Scientist: The target is a helix-turn-helix domain protein from Phaeobacter: MTATYDTIAMRERLQALLEEHGVSMRVASIKGESTPGYLHSVIKGGAEPTVQKLAQICSANGFSLAYVLFGFEVSPETERLMALMEKEPQARDGILSLLDKK

The starting nanobody is: QVKLEESGGGLVQAGRSLRLSCAASEHTFSIVAMGWFRQAPGKERESVAVISLLSGSASYADSVKGRFTISRDNAKKTLYLQMNSLKPEDTAVYYCAARKNGEPGLGSWGQGTQVTVSS

Modelled complex:
């Protein structure tokens, strides 16, 4: 799976999460131990965030960093299934064959 | 996309409780977040509570913390909002919304259910 970073989409997802959680850019920035204007500069001002700062802000606000960066995340159940399939290549190949025939 | 149907709204006296339900039309493992939103007359729609279907973590508006509880029944794919100690300020149309994995935001919305709290 090739994840593609798109800074415009990343900013849109971050804005959507703020709206979804009902948290202002200022409050979310402060929760992440950043300046009050940090997220405004990233989302509206075009500033490029560091991965470290995004991770801090996401963790503090309950946002998934993977979703923010790439728009995709997996459930713990799916992660467990993936790990089990790595141990059982024949089962994995069988499942892939079945699902690809949709 | 995903069809969402709210129920449980109505007229209730201040201090009482209501429980809202939101049923999803499909058994969708692709839904990663759901939430409740409300819109009072003349005001913008605001977030009330959001829950991650991946982690189970919930977040609440300050105005409802300690009074409202968001939860879901995994078996029935139903989202709930338990609203206790209702105030006239809670009067609004309440909407259920969902975000699918890969969507840039909440892409699915219910039609809304009216909650009216009288003093």
């Amino acid at each position: 799976m090739t994840a593609t970073y798109d800074t415009i989409a990343m900013r849109e997802r971050l804005q959507a999460l703020l709206e979804e959680h009902g948290v202002s850019m200022r409050v979310a920035s402060i929760k992440g131990e950043s300046t009050p204007g940090y997220l405004h500069s990233v989302i509206k001002g075009g500033a490029e965030p560091t991965v470290q700062k995004l991770a801090q802000i996401c963790s503090a606000n309950g946002f998934s960093l993977a979703y923010v960066l790439f728009g995709f995340e997996v459930s713990p159940e799916t992660e467990r299934l993936m790990a089990l399939m790595e141990k059982e290549p024949q089962a994995r190949d069988g499942i892939l064959s079945l699902l690809d025939k949709k | 996309q995903v069809k969402l149907e709210e129920s449980g709204g109505g007229l209730v006296q201040a201090g009482r409780s209501l429980r809202l339900s939101c049923a999803a039309s499909e058994h969708t493992f692709s839904i990663v977040a759901m939430g409740w939103f409300r819109q009072a007359p003349g005001k913008e729609r605001e977030s009330v509570a959001v829950i991650s279907l991946l982690s189970g973590s919930a977040s609440y508006a300050d105005s409802v913390k300690g009074r409202f509880t968001i939860s879901r029944d995994n078996a029935k794919k139903t989202l709930y909002l338990q609203m206790n100690s209702l105030k006239p300020e809670d009067t609004a149309v309440y909407y259920c919304a969902a975000r699918k994995n890969g969507e840039p935001g909440l892409g699915s919305w219910g039609q809304g259910t009216q909650v009216t709290v009288s003093s």

Colleague: All structures and outcomes here are computed predictions, plausible but untested by experiment.

Scientist: Briefly, what does p.Asn101Ser, in the binder's CDR3, do to binding?

Colleague: It is predicted to impair it. Asn101 lies against target Phe72 and Glu73 and hydrogen-bonds to the Glu73 backbone. The variant has no reliable bound arrangement, perhaps because serine is too short to preserve that packing.

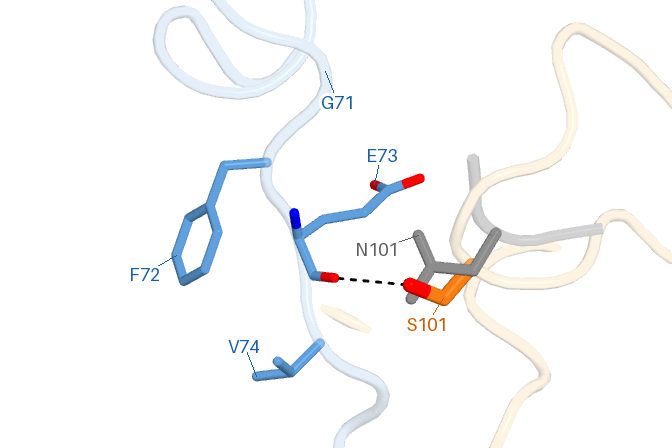
The p.Asn101Ser swap, with the old side chain gray, the new one orange, and target Gly71 to Val74 blue. Here and below, any dashes link polar atoms that lie close in one sampled model; the text goes by what most predictions agree on, which may be fewer bonds.

Scientist: What is expected of p.Pro104Glu + p.Gly105Ile, also in CDR3?

Colleague: Binding is likely far poorer than the starting design's. Pro104's backbone hydrogen-bonds to target Tyr67, while Gly105 grazes target Ala16 and Tyr67. The variant cannot be placed with confidence. Replacing proline and glycine together may distort the loop.

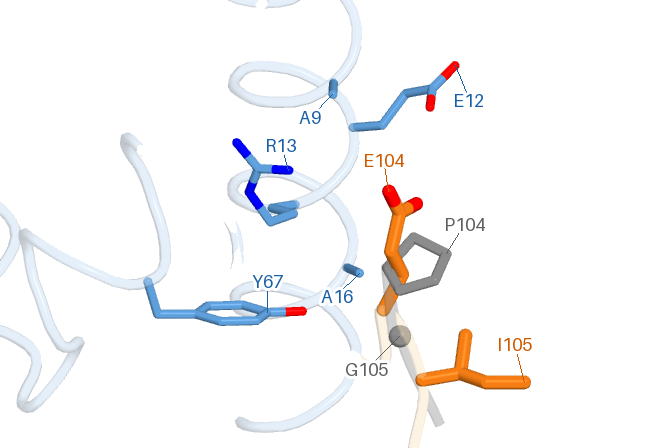
The p.Pro104Glu + p.Gly105Ile swaps beside target Glu12, Arg13, Ala16 and Tyr67.

Scientist: Is the effect of p.Val50Tyr + p.Arg99Tyr on affinity positive, negative or null?

Colleague: Strongly negative, by prediction. Val50 in CDR2 rests on target Glu20. Arg99 in CDR3 forms salt bridges with target Glu20 and Glu73 and leans on Tyr67. No dependable complex emerges afterward. Lost charge or added bulk could be responsible.

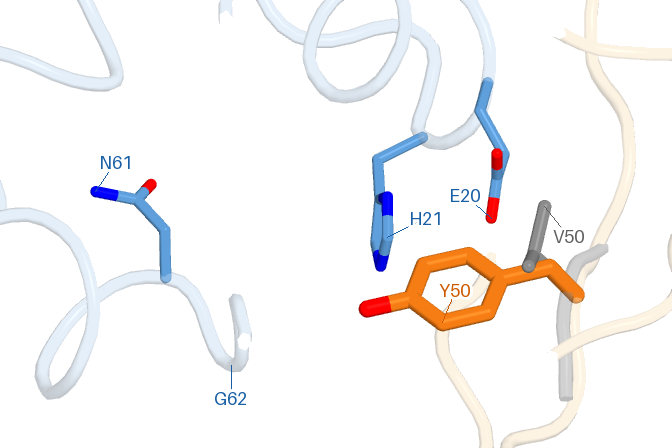
The p.Val50Tyr swap, overlaid on the earlier design's pose, near target Glu20, His21 and Asn61.

Scientist: Stronger or weaker with p.Ser59Thr + p.Leu106Asn?

Colleague: Weaker, as modelled. Ser59 in CDR2 only brushes target His21, and Leu106 in CDR3 sits against target Glu20. The new contacts are uncertain. Polar asparagine may cover glutamate's carbon stem less well, though neither swap is isolated.

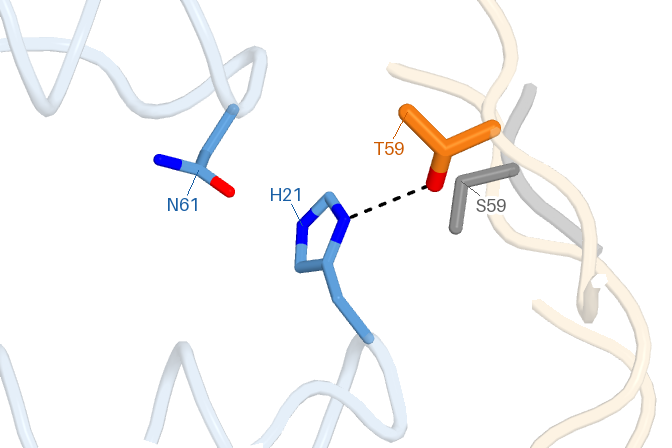
The p.Ser59Thr swap with target His21 and Asn61.

Scientist: In short, how does p.Leu54Phe + p.Glu103Val affect binding?

Colleague: No appreciable effect is predicted, so the starting design remains the incumbent. In CDR2, Phe54 keeps leucine's contacts with target Glu73, Val74 and Ser75 and adds Pro76. In CDR3, Val103 retains the backbone hydrogen bond to target Tyr67. However, binder Arg99 loses its salt bridge to Glu73, possibly cancelling a gain.

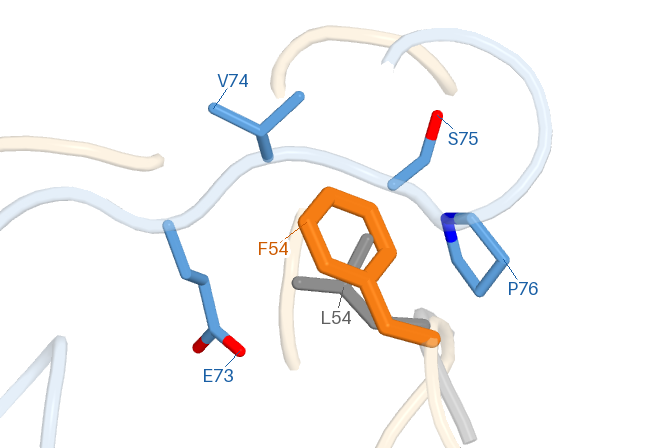
The p.Leu54Phe swap beside target Glu73 to Pro76.

Scientist: How should p.Val32Tyr + p.Asn101Ser compare with the incumbent?

Colleague: It is expected to bind much less well. Val32 in CDR1 and Asn101 both touch target Glu73, and the variant finds no convincing fit. Since Ser101 alone costs less, tyrosine probably adds harm, perhaps by crowding.

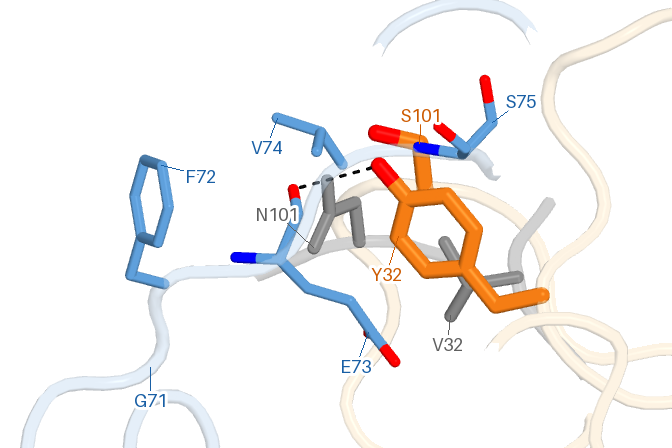
The p.Val32Tyr + p.Asn101Ser swaps with target Gly71 to Ser75.

Scientist: Is p.Leu54Ile + p.Ser57Tyr, in CDR2, positive, negative or null for affinity?

Colleague: Positive in the prediction, making this the incumbent. Ile54 keeps target Glu73 and Ser75 but loses Val74. Ser57 has no lasting contact, whereas Tyr57 reaches target Asn61 and Gly62. Glycine leaves backbone exposed for a ring to cover, which may help, but the credit belongs to the pair.

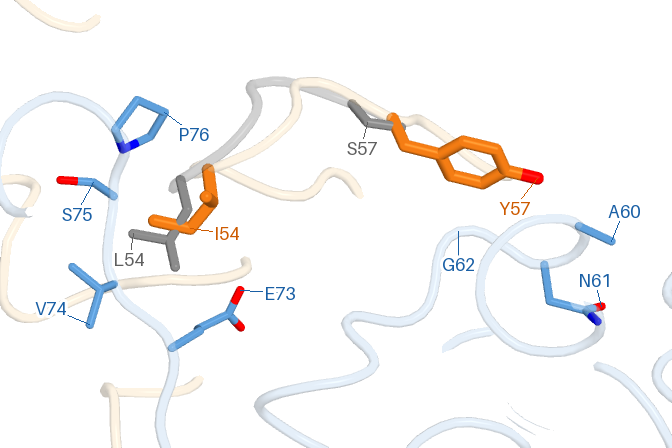
The p.Leu54Ile + p.Ser57Tyr swaps with target Asn61, Gly62 and Glu73 to Pro76.

Scientist: Does p.Ile54Glu make binding stronger or weaker?

Colleague: Weaker, by computation. Isoleucine's packing against target Glu73 and Ser75 gives way to a negative charge near Glu73. Repulsion plausibly outweighs the new contacts that binder Phe29 makes with target Ser75 and Glu77, and binder Val32 with Ser75.

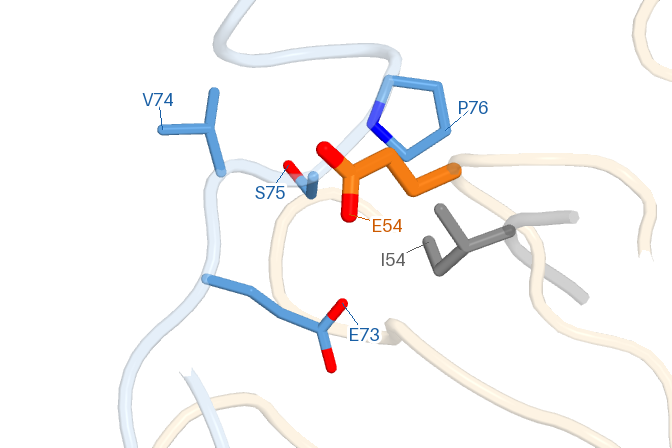
The p.Ile54Glu swap beside target Glu73 to Pro76.

Scientist: Briefly, p.Phe29Asn + p.Asn101His and binding?

Colleague: A severe impairment is predicted, with no trustworthy placement. Phe29 in CDR1 has no stable target contact in the incumbent, so I suspect histidine fits poorly where Asn101 meets target Phe72 and Glu73. Either swap could contribute, though.

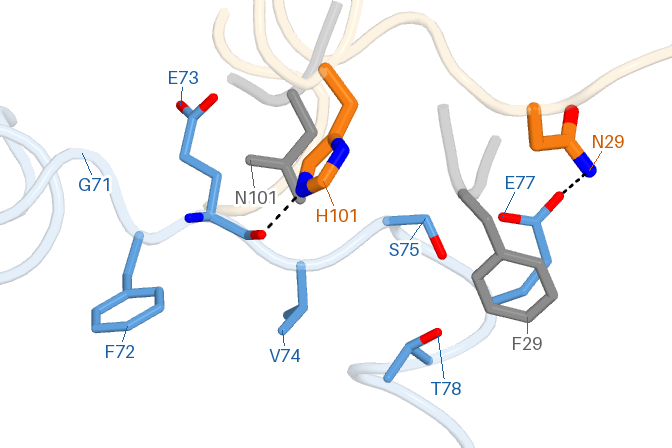
The p.Phe29Asn + p.Asn101His swaps with target Phe72, Glu73, Ser75 and Glu77.

Scientist: What is the expected outcome of p.Ile54Leu + p.Asn101Ser?

Colleague: Likely poorer binding than the incumbent's. Leu54 touches target Ser75 and Pro76 instead of Glu73 and Ser75. Ser101 keeps the hydrogen bond to Glu73's backbone but loses asparagine's packing. Backbone hydrogen bonds from binder Gly102 and Pro104 to target Gly71 and Tyr67 also disappear, suggesting a loosened CDR3. Binder Phe29 gains target Ser75, Glu77 and Thr78, apparently without compensating.

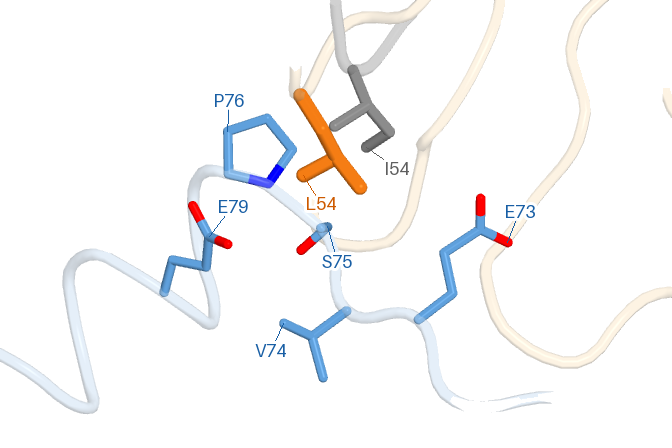
The p.Ile54Leu swap near target Glu73 to Pro76.

Scientist: Positive, negative or null for p.Phe29Leu?

Colleague: Essentially null for predicted affinity, and the incumbent stays. Phenylalanine makes no persistent contact and leucine merely skims target Ser75, so this CDR1 position seems peripheral.

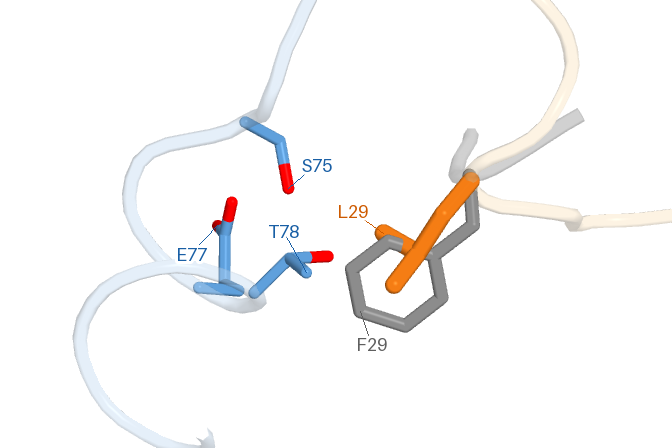
The p.Phe29Leu swap with target Ser75, Glu77 and Thr78.

Scientist: Is binding stronger or weaker with p.Phe29Gly + p.Val32Thr?

Colleague: Neither; it is modelled as about equal, and the swaps are not kept. Position 29 stays unengaged, and threonine, similar in shape to valine, still rests on target Glu73. Binder Val50 loses its contact with target Glu20 at no evident cost.

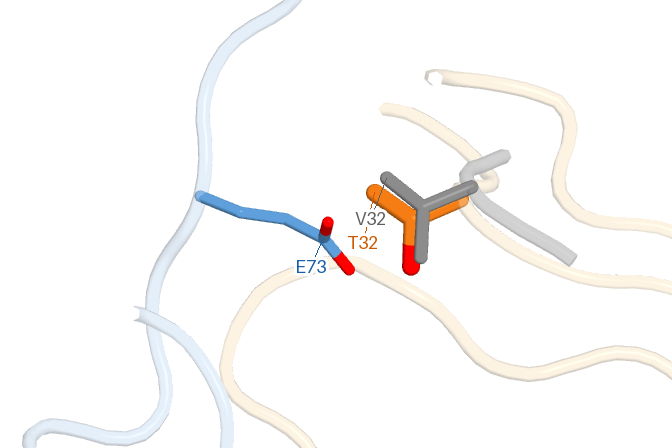
The p.Val32Thr swap beside target Glu73.

Scientist: In brief, what does p.Tyr57Ser + p.Asn101Met do?

Colleague: It greatly impairs predicted binding and leaves the complex ill defined. It removes both the ring on target Asn61 and Gly62 and the amide at target Glu73's backbone. Methionine's side chain cannot donate a hydrogen bond, and both losses may matter.

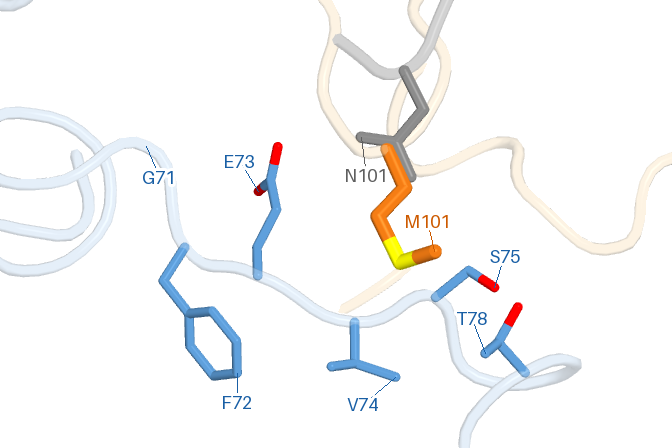
The p.Asn101Met swap with target Gly71 to Ser75.

Scientist: How is p.Ser52Asn + p.Ile54Phe expected to fare against the incumbent?

Colleague: Binding is likely improved, and both CDR2 swaps carry forward. Ser52 has no regular partner, but the longer Asn52 hydrogen-bonds to target Glu73. Phe54 adds target Val74 and Pro76 to isoleucine's contacts. The earlier Phe54 variant comes out level, so the ring alone may not explain this.

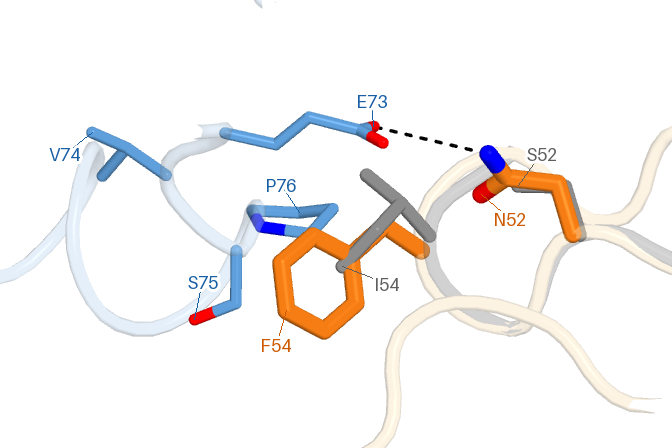
The p.Ser52Asn + p.Ile54Phe swaps beside target Glu73 to Pro76.

Scientist: Is the effect of p.Tyr57Ser + p.Arg99His positive, negative or null?

Colleague: The computed effect is sharply negative, with no credible binding geometry. Histidine is shorter than arginine and mostly neutral, so it probably cannot bridge target Glu20 and Glu73. The tyrosine covering target Asn61 and Gly62 goes too, so the blame cannot be divided.

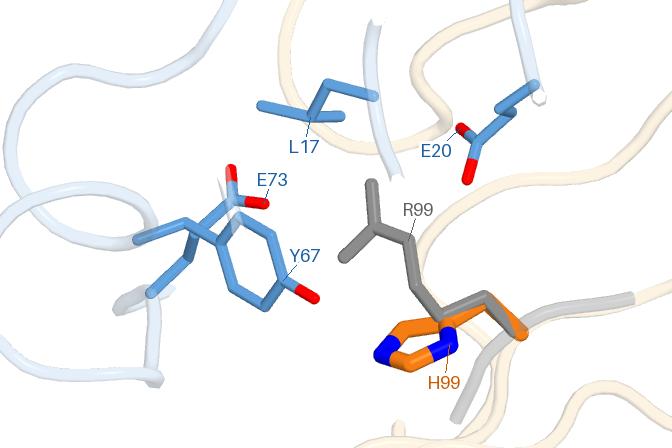
The p.Arg99His swap, overlaid on the earlier design's pose, with target Leu17, Glu20, Tyr67 and Glu73.

Scientist: Stronger or weaker with p.Pro104Val?

Colleague: Stronger, by prediction, and it becomes the incumbent. This CDR3 position trades proline's backbone hydrogen bond to target Tyr67 for packing against Glu12 and Arg13 on a target helix. Valine's branched hydrocarbon may suit the nonpolar stems of those charged residues.

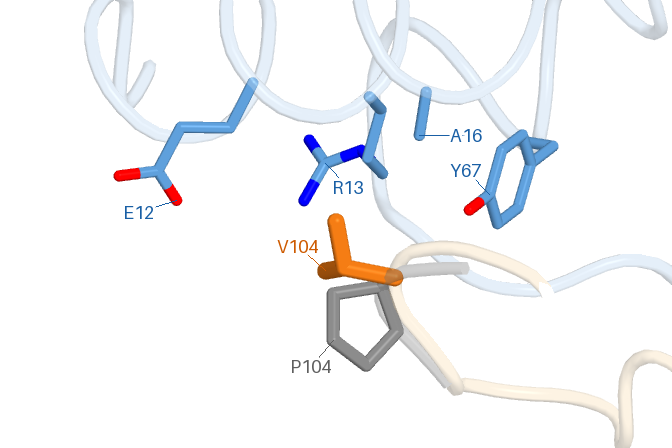
The p.Pro104Val swap with target Glu12, Arg13, Ala16 and Tyr67.

Scientist: Which design is best overall?

Colleague: The one carrying p.Ser52Asn + p.Leu54Phe + p.Ser57Tyr + p.Pro104Val. It has a confidently modelled interface and is predicted to bind far better than the start: QVKLEESGGGLVQAGRSLRLSCAASEHTFSIVAMGWFRQAPGKERESVAVINLFSGYASYADSVKGRFTISRDNAKKTLYLQMNSLKPEDTAVYYCAARKNGEVGLGSWGQGTQVTVSS

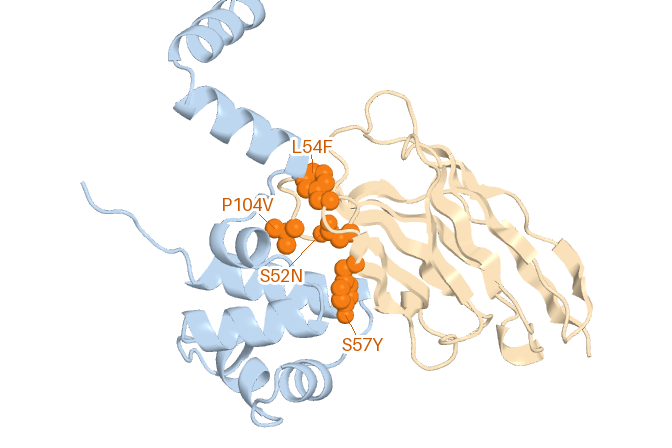
The final complex, with the target pale blue, the binder pale orange, and side chains that differ from the start as orange spheres.

Scientist: What does this target want from a binder?

Colleague: The predictions favor an interface built around target Glu20 and Glu73, with the long, positive binder Arg99 bridging them. Around Glu20, binder Phe37, Val50 and Leu106 supply nonpolar packing and Ser47 bonds to its backbone, while Ser59 bonds to neighboring target His21. Around Glu73, they favor amides at binder positions 52 and 101, a compact valine or threonine at 32, and a hydrophobic residue at 54. Binder Tyr57 extends the interface to target Asn61 and Gly62, and binder Val104 to target Glu12 and Arg13.

Binder positions 29 and 103 appear more tolerant. The predictions argue against an acid at 54 or replacing Asn101 and, from combined swaps only, against losing Arg99 or putting bulky rings at 32 or 50.